# Substitutions in a minibinder against a Lachnospiraceae cysteine-rich VLP domain

The binder covered a mixed surface of a cysteine-rich VLP domain-containing protein from Lachnospiraceae: helices bearing hydrophobic and acidic side chains, flanked by cysteine-containing loops.

Target sequence: MPRTEKQGGRICRRCLLYEMAESAEYQNVYAYIEGLDDEIRAPKALYEKRLSCCKSCGMLLSGMCRACGCFVELRAAIAANRCPYEKWQR

Starting 90-residue minibinder: SVREALLHLKILIALVHGYSEDLEAPGRRAREANLLLRNPSASDEEVARTFERAADMVIRLARRMGTRQGRRILRLAREFRRMYEAARRQ

All structures and effects on binding described here were computed, not measured. Each variant was compared with the parent sequence, the best design up to that point. Substituted residues always belong to the binder, and the residues they contact to the target.

## L7R/G27Y

L7, in helix 1, rested against E25, while G27, in helix 2, grazed C68. The variant scored far below the starting design. It had no reliable modelled pose, leaving the cause unclear.

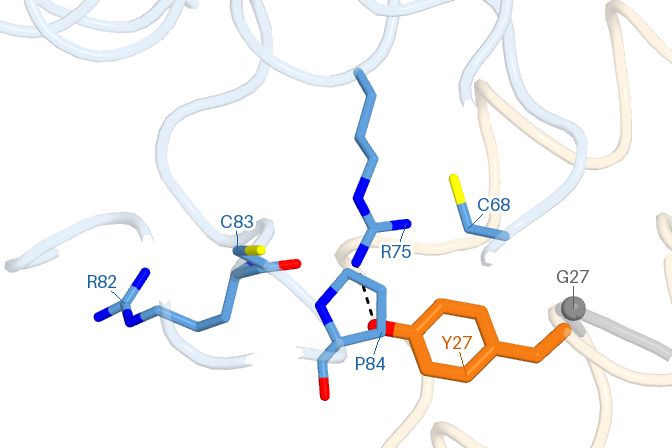
G27Y near target C68, R82 and P84, with the old residue gray, the new one orange and target residues blue. Here and below, any dashes link polar atoms that lie close in one sampled model; a bond that most other predictions lack is treated as absent in the text.

## I11L/L15Q/G27Y

In helix 1, I11 contacted V29 and Y32, and L15 contacted L74 and I78; G27 skimmed C68. Predicted binding was improved, and this became the parent sequence. L11 additionally reached N28, F71 and L74, and Q15 added L36. Y27 lay against C68 and P84 and hydrogen-bonded to the R82 backbone. Broader packing by both helices probably helped, though the contributions could not be separated.

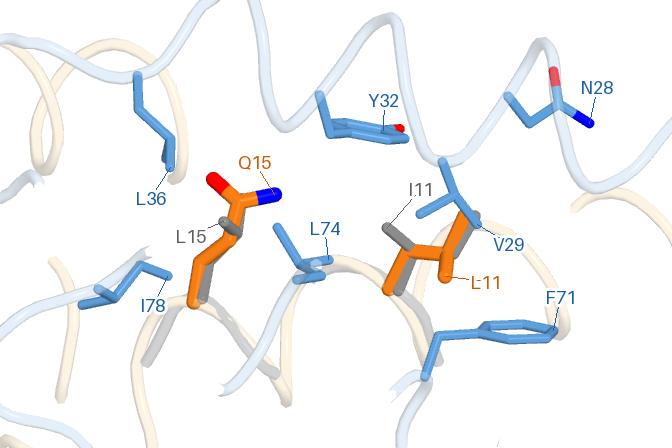
I11L and L15Q among target V29, Y32, F71, L74 and I78.

## K10L/A30G

K10 brushed M64, G69 and F71, and A30 sat against G69. The pair was predicted to be beneficial and was carried forward. L10 and G30 touched the target only lightly, but binder R31 gained packing against A67 and C68 and a backbone hydrogen bond with C68, while binder Q69 lost one hydrogen bond to D37. Removing the methyl group at position 30 may have let helix 2 settle against the loop.

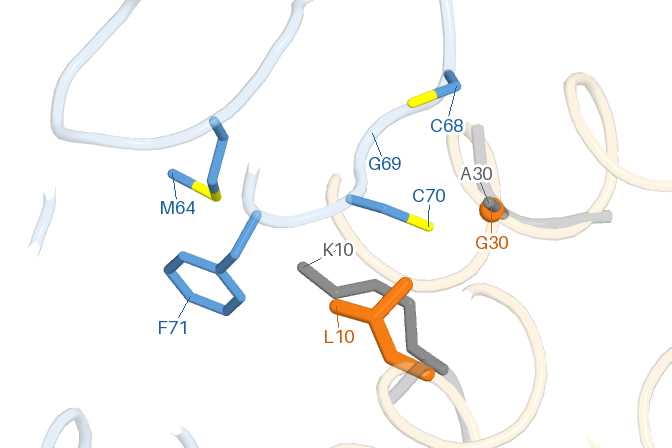
A30G and K10L beside target M64, C68, G69 and C70.

## Q15V/H17F

Q15 contacted L36, L74 and I78, and nearby H17 contacted C68, C70 and R75. Predicted affinity decreased sharply. V15 missed L36, F17 traded both cysteines for P84, and binder Y27 lost its hydrogen bond to R82. Phenylalanine may have fitted the cysteine loop less well than the smaller, polar histidine.

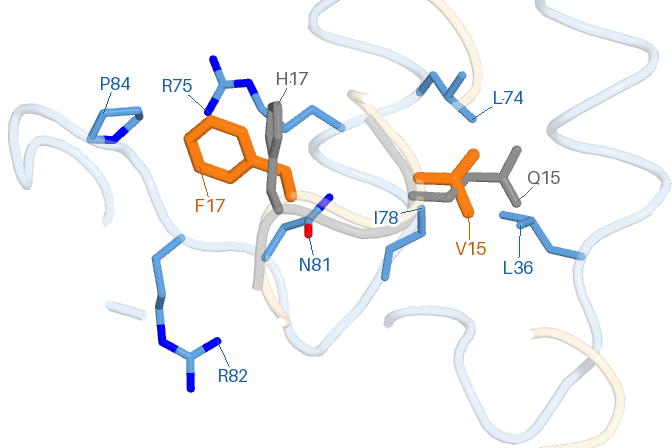
H17F and Q15V with target L36, L74, R75, I78 and P84.

## H8F/L11P/Q69E

H8 hydrogen-bonded to Y32, L11 occupied the patch around Y32 and F71, and Q69, in helix 4, engaged L36, D37 and I40. The combination was predicted to be strongly deleterious. No dependable pose emerged; proline could have disrupted helix 1, and glutamate could have repelled D37.

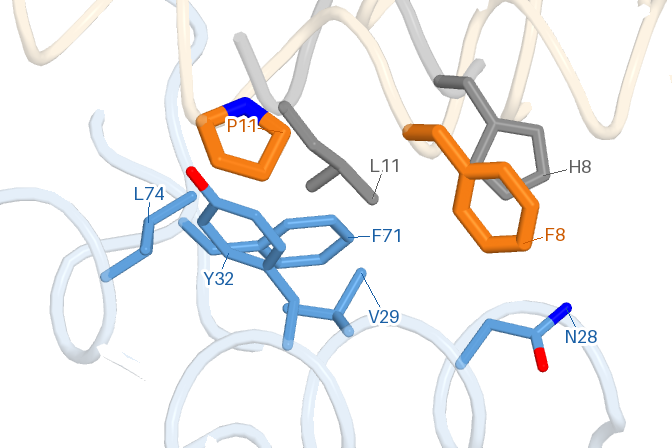
L11P and H8F near target N28, V29, Y32 and F71.

## H17Q/Y19G

H17 lay against C68, C70 and R75, and Y19 against A80. This variant scored well below the parent sequence. Q17 kept only glancing contacts, G19 made no persistent ones, and binder T67 and Q69 lost packing against E39 and D37. Removing both rings probably loosened the end of helix 1.

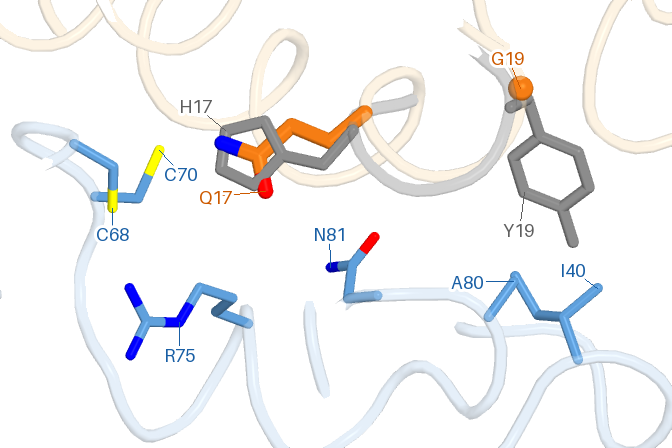
H17Q and Y19G with target C68, C70, R75 and A80.

## L11R/Y27R/R68E

L11 sat among largely hydrophobic residues, Y27 covered C68 and P84, and R68, in helix 4, formed a salt bridge with D37. Predicted binding was greatly reduced, with no credible pose. Burying charge at position 11 and placing an acid opposite D37 were both plausible penalties.

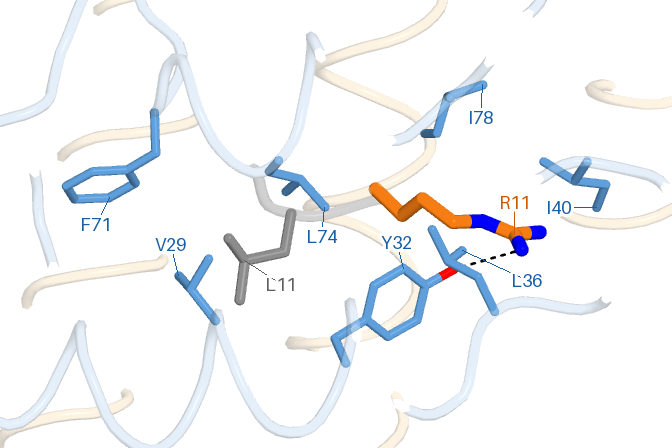
L11R amid target V29, Y32, F71 and L74.

## G30K/L76Q

G30 lightly touched C68, G69 and C70, and L76, in helix 4, grazed Y32. The substitutions were predicted to be very harmful. K30 pressed against all three loop residues, yet binder H17 lost both cysteines and binder L11 lost N28. The lysine may have wedged the surfaces apart.

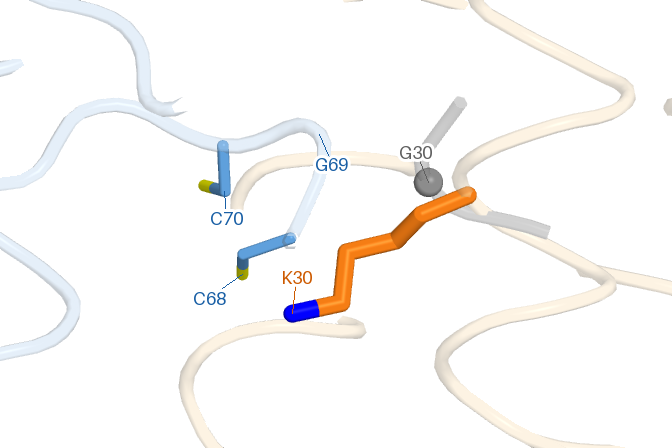
G30K against target C68, G69 and C70.

## L7R/L61V

L7 rested on E25, whereas L61, in helix 3, had no lasting target contact. The variant scored above the parent sequence and replaced it. R7 formed a salt bridge with E25, V61 stayed off the interface, and binder I13 gained C70, although binder H8 and Y27 lost their hydrogen bonds to the target. Charge pairing was the likeliest benefit, but an indirect effect of V61 remained possible. Both L7R and G27Y, unfavorable together in the starting design, were now included, suggesting that their surroundings mattered.

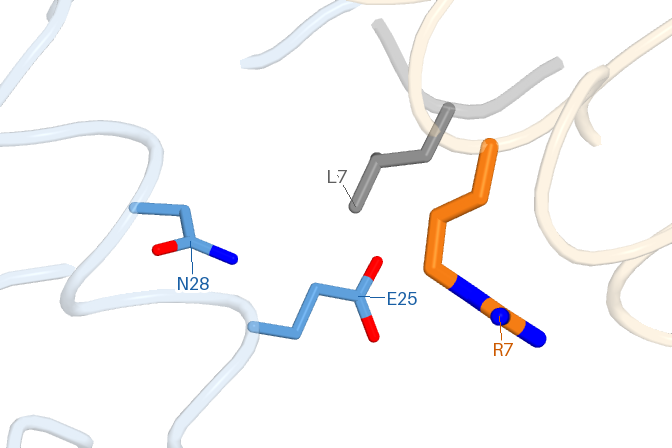
L7R beside target E25 and N28.

## G30L/F80I

G30 skimmed the C68–C70 loop, and F80, in helix 4, brushed Y32. Predicted affinity decreased steeply, and the pose was uncertain. As with lysine, a large side chain at position 30 may have crowded the loop, though F80I could also have disturbed the binder's fold.

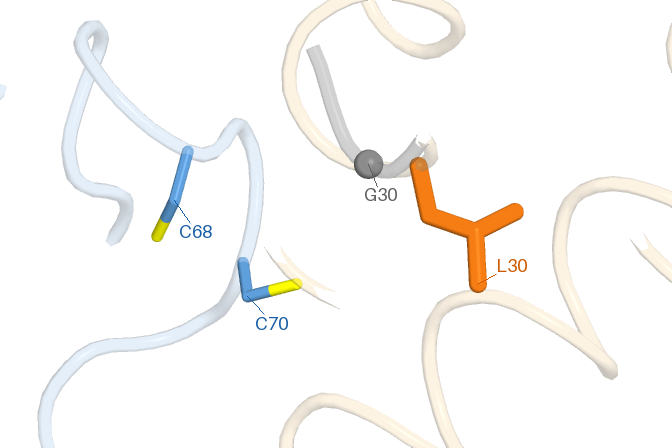
G30L near target C68 and C70, with the variant overlaid on the parent's pose.

## Q15L/Y27G

Q15 contacted L74 and I78, and Y27 contacted C68 and P84. Reverting both was predicted to be highly deleterious. Binder L15 and L12 gained Y32, but G27 only grazed A67 and C68, and binder I13 and H17 lost their cysteine contacts. The added hydrophobic packing apparently could not offset a weaker hold on the loop.

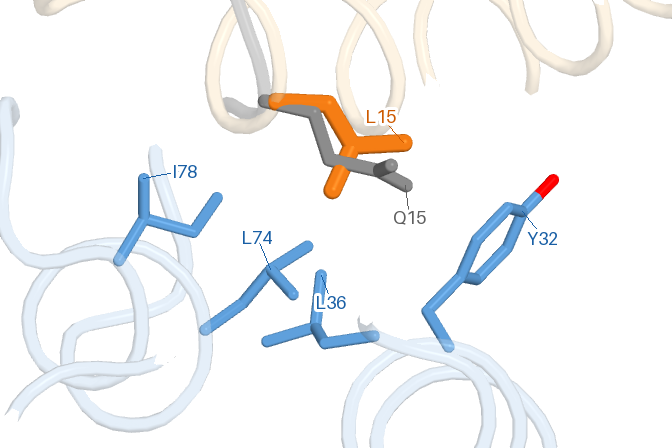
Q15L with target Y32, L36, L74 and I78.

## Q15Y/R38I/Q69M

Q15 lay against L74 and I78, R38 in helix 2 brushed target I11 and L61, and Q69 hydrogen-bonded to the D37 backbone. The variant scored far below the parent sequence and could not be placed reliably. Tyrosine may have been too bulky, and methionine could not replace the amide's hydrogen bond.

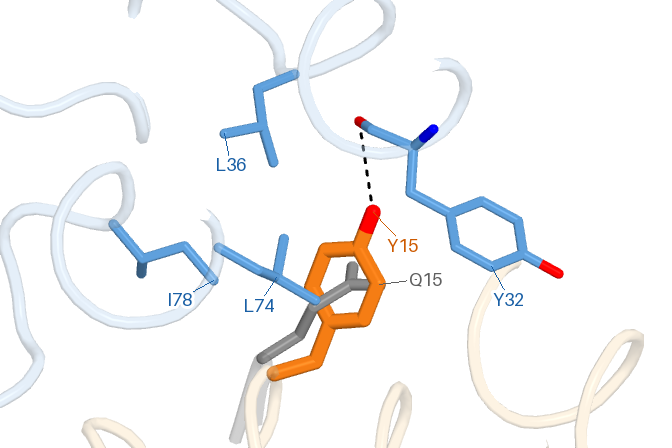
Q15Y near target Y32, L36, L74 and I78.

## R7L/L10F/Y27G

R7 paired with E25, L10 skimmed G69 and C70, and Y27 covered C68 and P84. Predicted binding was markedly reduced. F10 packed against M64, G69 and F71, but the salt bridge, the P84 contact and binder R31's backbone bond with C68 disappeared. Binder I13 and H17 again lost C70, suggesting that Y27 helped seat the neighboring helix.

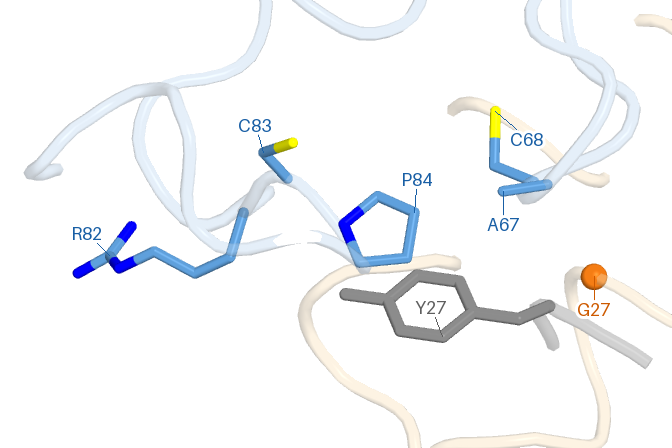
Y27G beside target A67, C68, R82 and P84.

## Q15W/Y19S/R31L

Q15 touched L74 and I78, Y19 touched A80, and R31, in helix 2, engaged A67 and C68. Together the substitutions were predicted to be severely harmful. No trustworthy pose resulted; crowding by tryptophan and lost packing at A80 were possible causes.

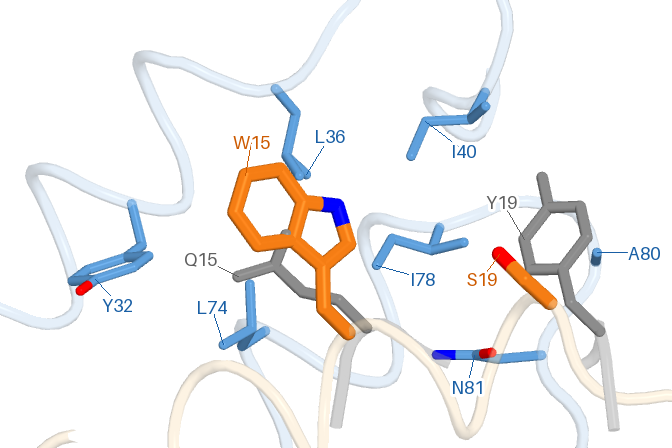
Q15W and Y19S near target L74, I78 and A80, with the variant overlaid on the parent's pose.

## A14K/R72Q

A14, in helix 1, nestled against C70 and L74, its backbone hydrogen-bonded to N81. R72, in helix 4, bonded to the G35 backbone. Predicted affinity decreased greatly, and the pose was unresolved. A long, charged lysine probably did not fit where a methyl group had sufficed.

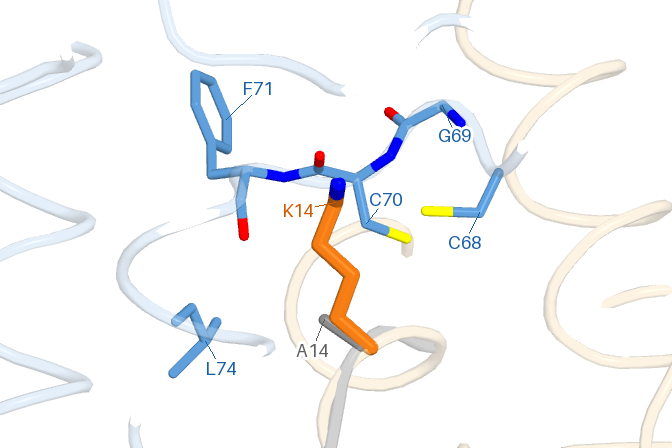
A14K near target C70, F71 and L74, with the variant overlaid on the parent's pose.

## A14W/H17I/R38S

A14 and H17 both contacted C70, also reaching L74 and R75 respectively, while R38 was peripheral. The variant scored much lower than the parent sequence, without a convincing pose. This was again consistent with limited room at position 14, although H17I may have contributed.

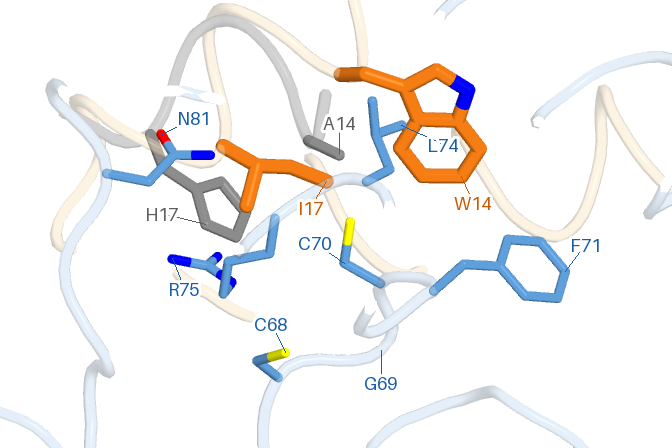
A14W and H17I among target C68, C70, L74 and R75.

## R31Q/N34S

In helix 2, R31 packed against A67 and shared a backbone hydrogen bond with C68, while N34 bonded to the G69 backbone. The pair was predicted to be deleterious. Q31 kept the C68 bond and added one to the R66 backbone, but lost A67. S34 touched G69 without bonding, perhaps because serine was too short, and binder I13 lost C70.

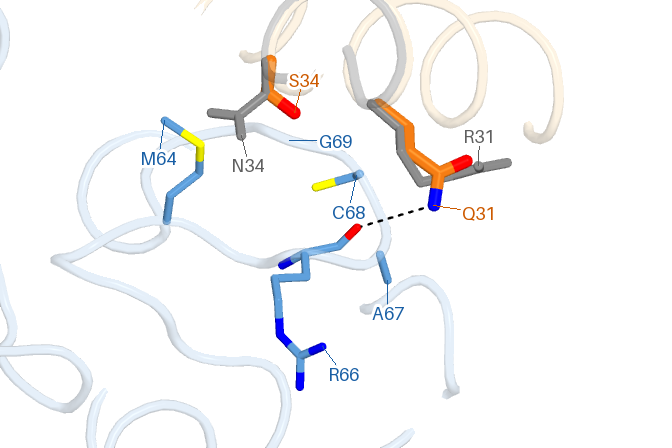
R31Q and N34S along target R66, A67, C68 and G69.

## Q15N/Q69L

Q15 contacted L74 and I78, while Q69 packed against L36, D37 and I40 and bonded to the D37 backbone. Predicted binding was heavily reduced, and no reliable pose was found. Asparagine is shorter and less helix-friendly than glutamine, and leucine cannot form a side-chain hydrogen bond; either could have mattered.

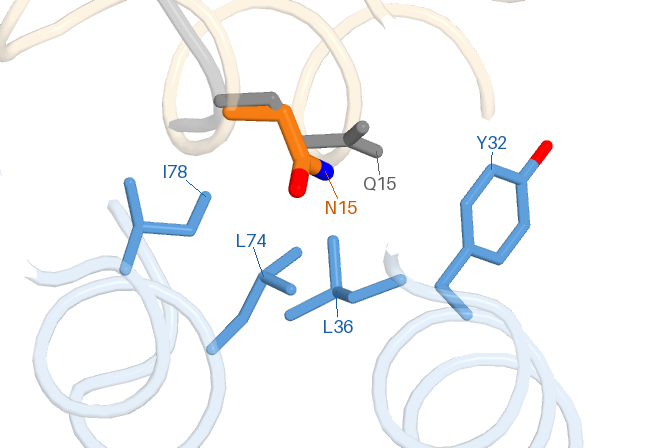
Q15N near target L74 and I78, with the variant overlaid on the parent's pose.

## The resulting design

The best design carried L7R/K10L/I11L/L15Q/G27Y/A30G/L61V. It scored far above the starting design, with a confidently predicted interface.

Final sequence: SVREALRHLLLLIAQVHGYSEDLEAPYRRGREANLLLRNPSASDEEVARTFERAADMVIRVARRMGTRQGRRILRLAREFRRMYEAARRQ

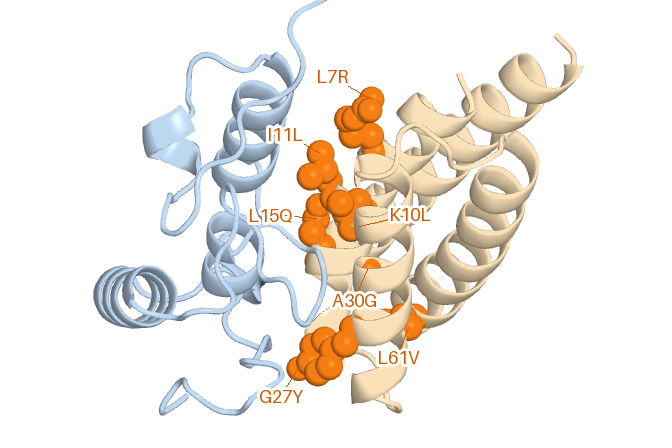
The final complex, with the target pale blue, the binder pale orange and side chains differing from the start as orange spheres.

## What the predictions favor

Because substitutions always came in groups, preferences at single positions remained inferences. On binder helix 1, the predictions favored arginine at 7 opposite target E25, leucine at 11 against Y32, F71 and L74, and glutamine at 15 over L74 and I78. Every variant replacing that glutamine scored lower, whether the replacement was smaller, larger or more hydrophobic.

Around the target's cysteine-containing loops, they favored small residues at the closest approaches, binder A14 and G30, flanked by the rings of binder H17, Y19 and Y27. Binder R31 and N34 supplied hydrogen bonds to the loop backbone. On helix 4, binder R68, Q69 and R72 provided positive charge and hydrogen-bond donors for target D37 and the backbone near it.

The predictions argued against bulk at binder positions 14 and 30, proline or charge at 11, removal of the ring at 27, and acidic residues facing target D37. New contacts that came at the expense of the hold on target C68 and C70 repeatedly accompanied weaker predicted binding.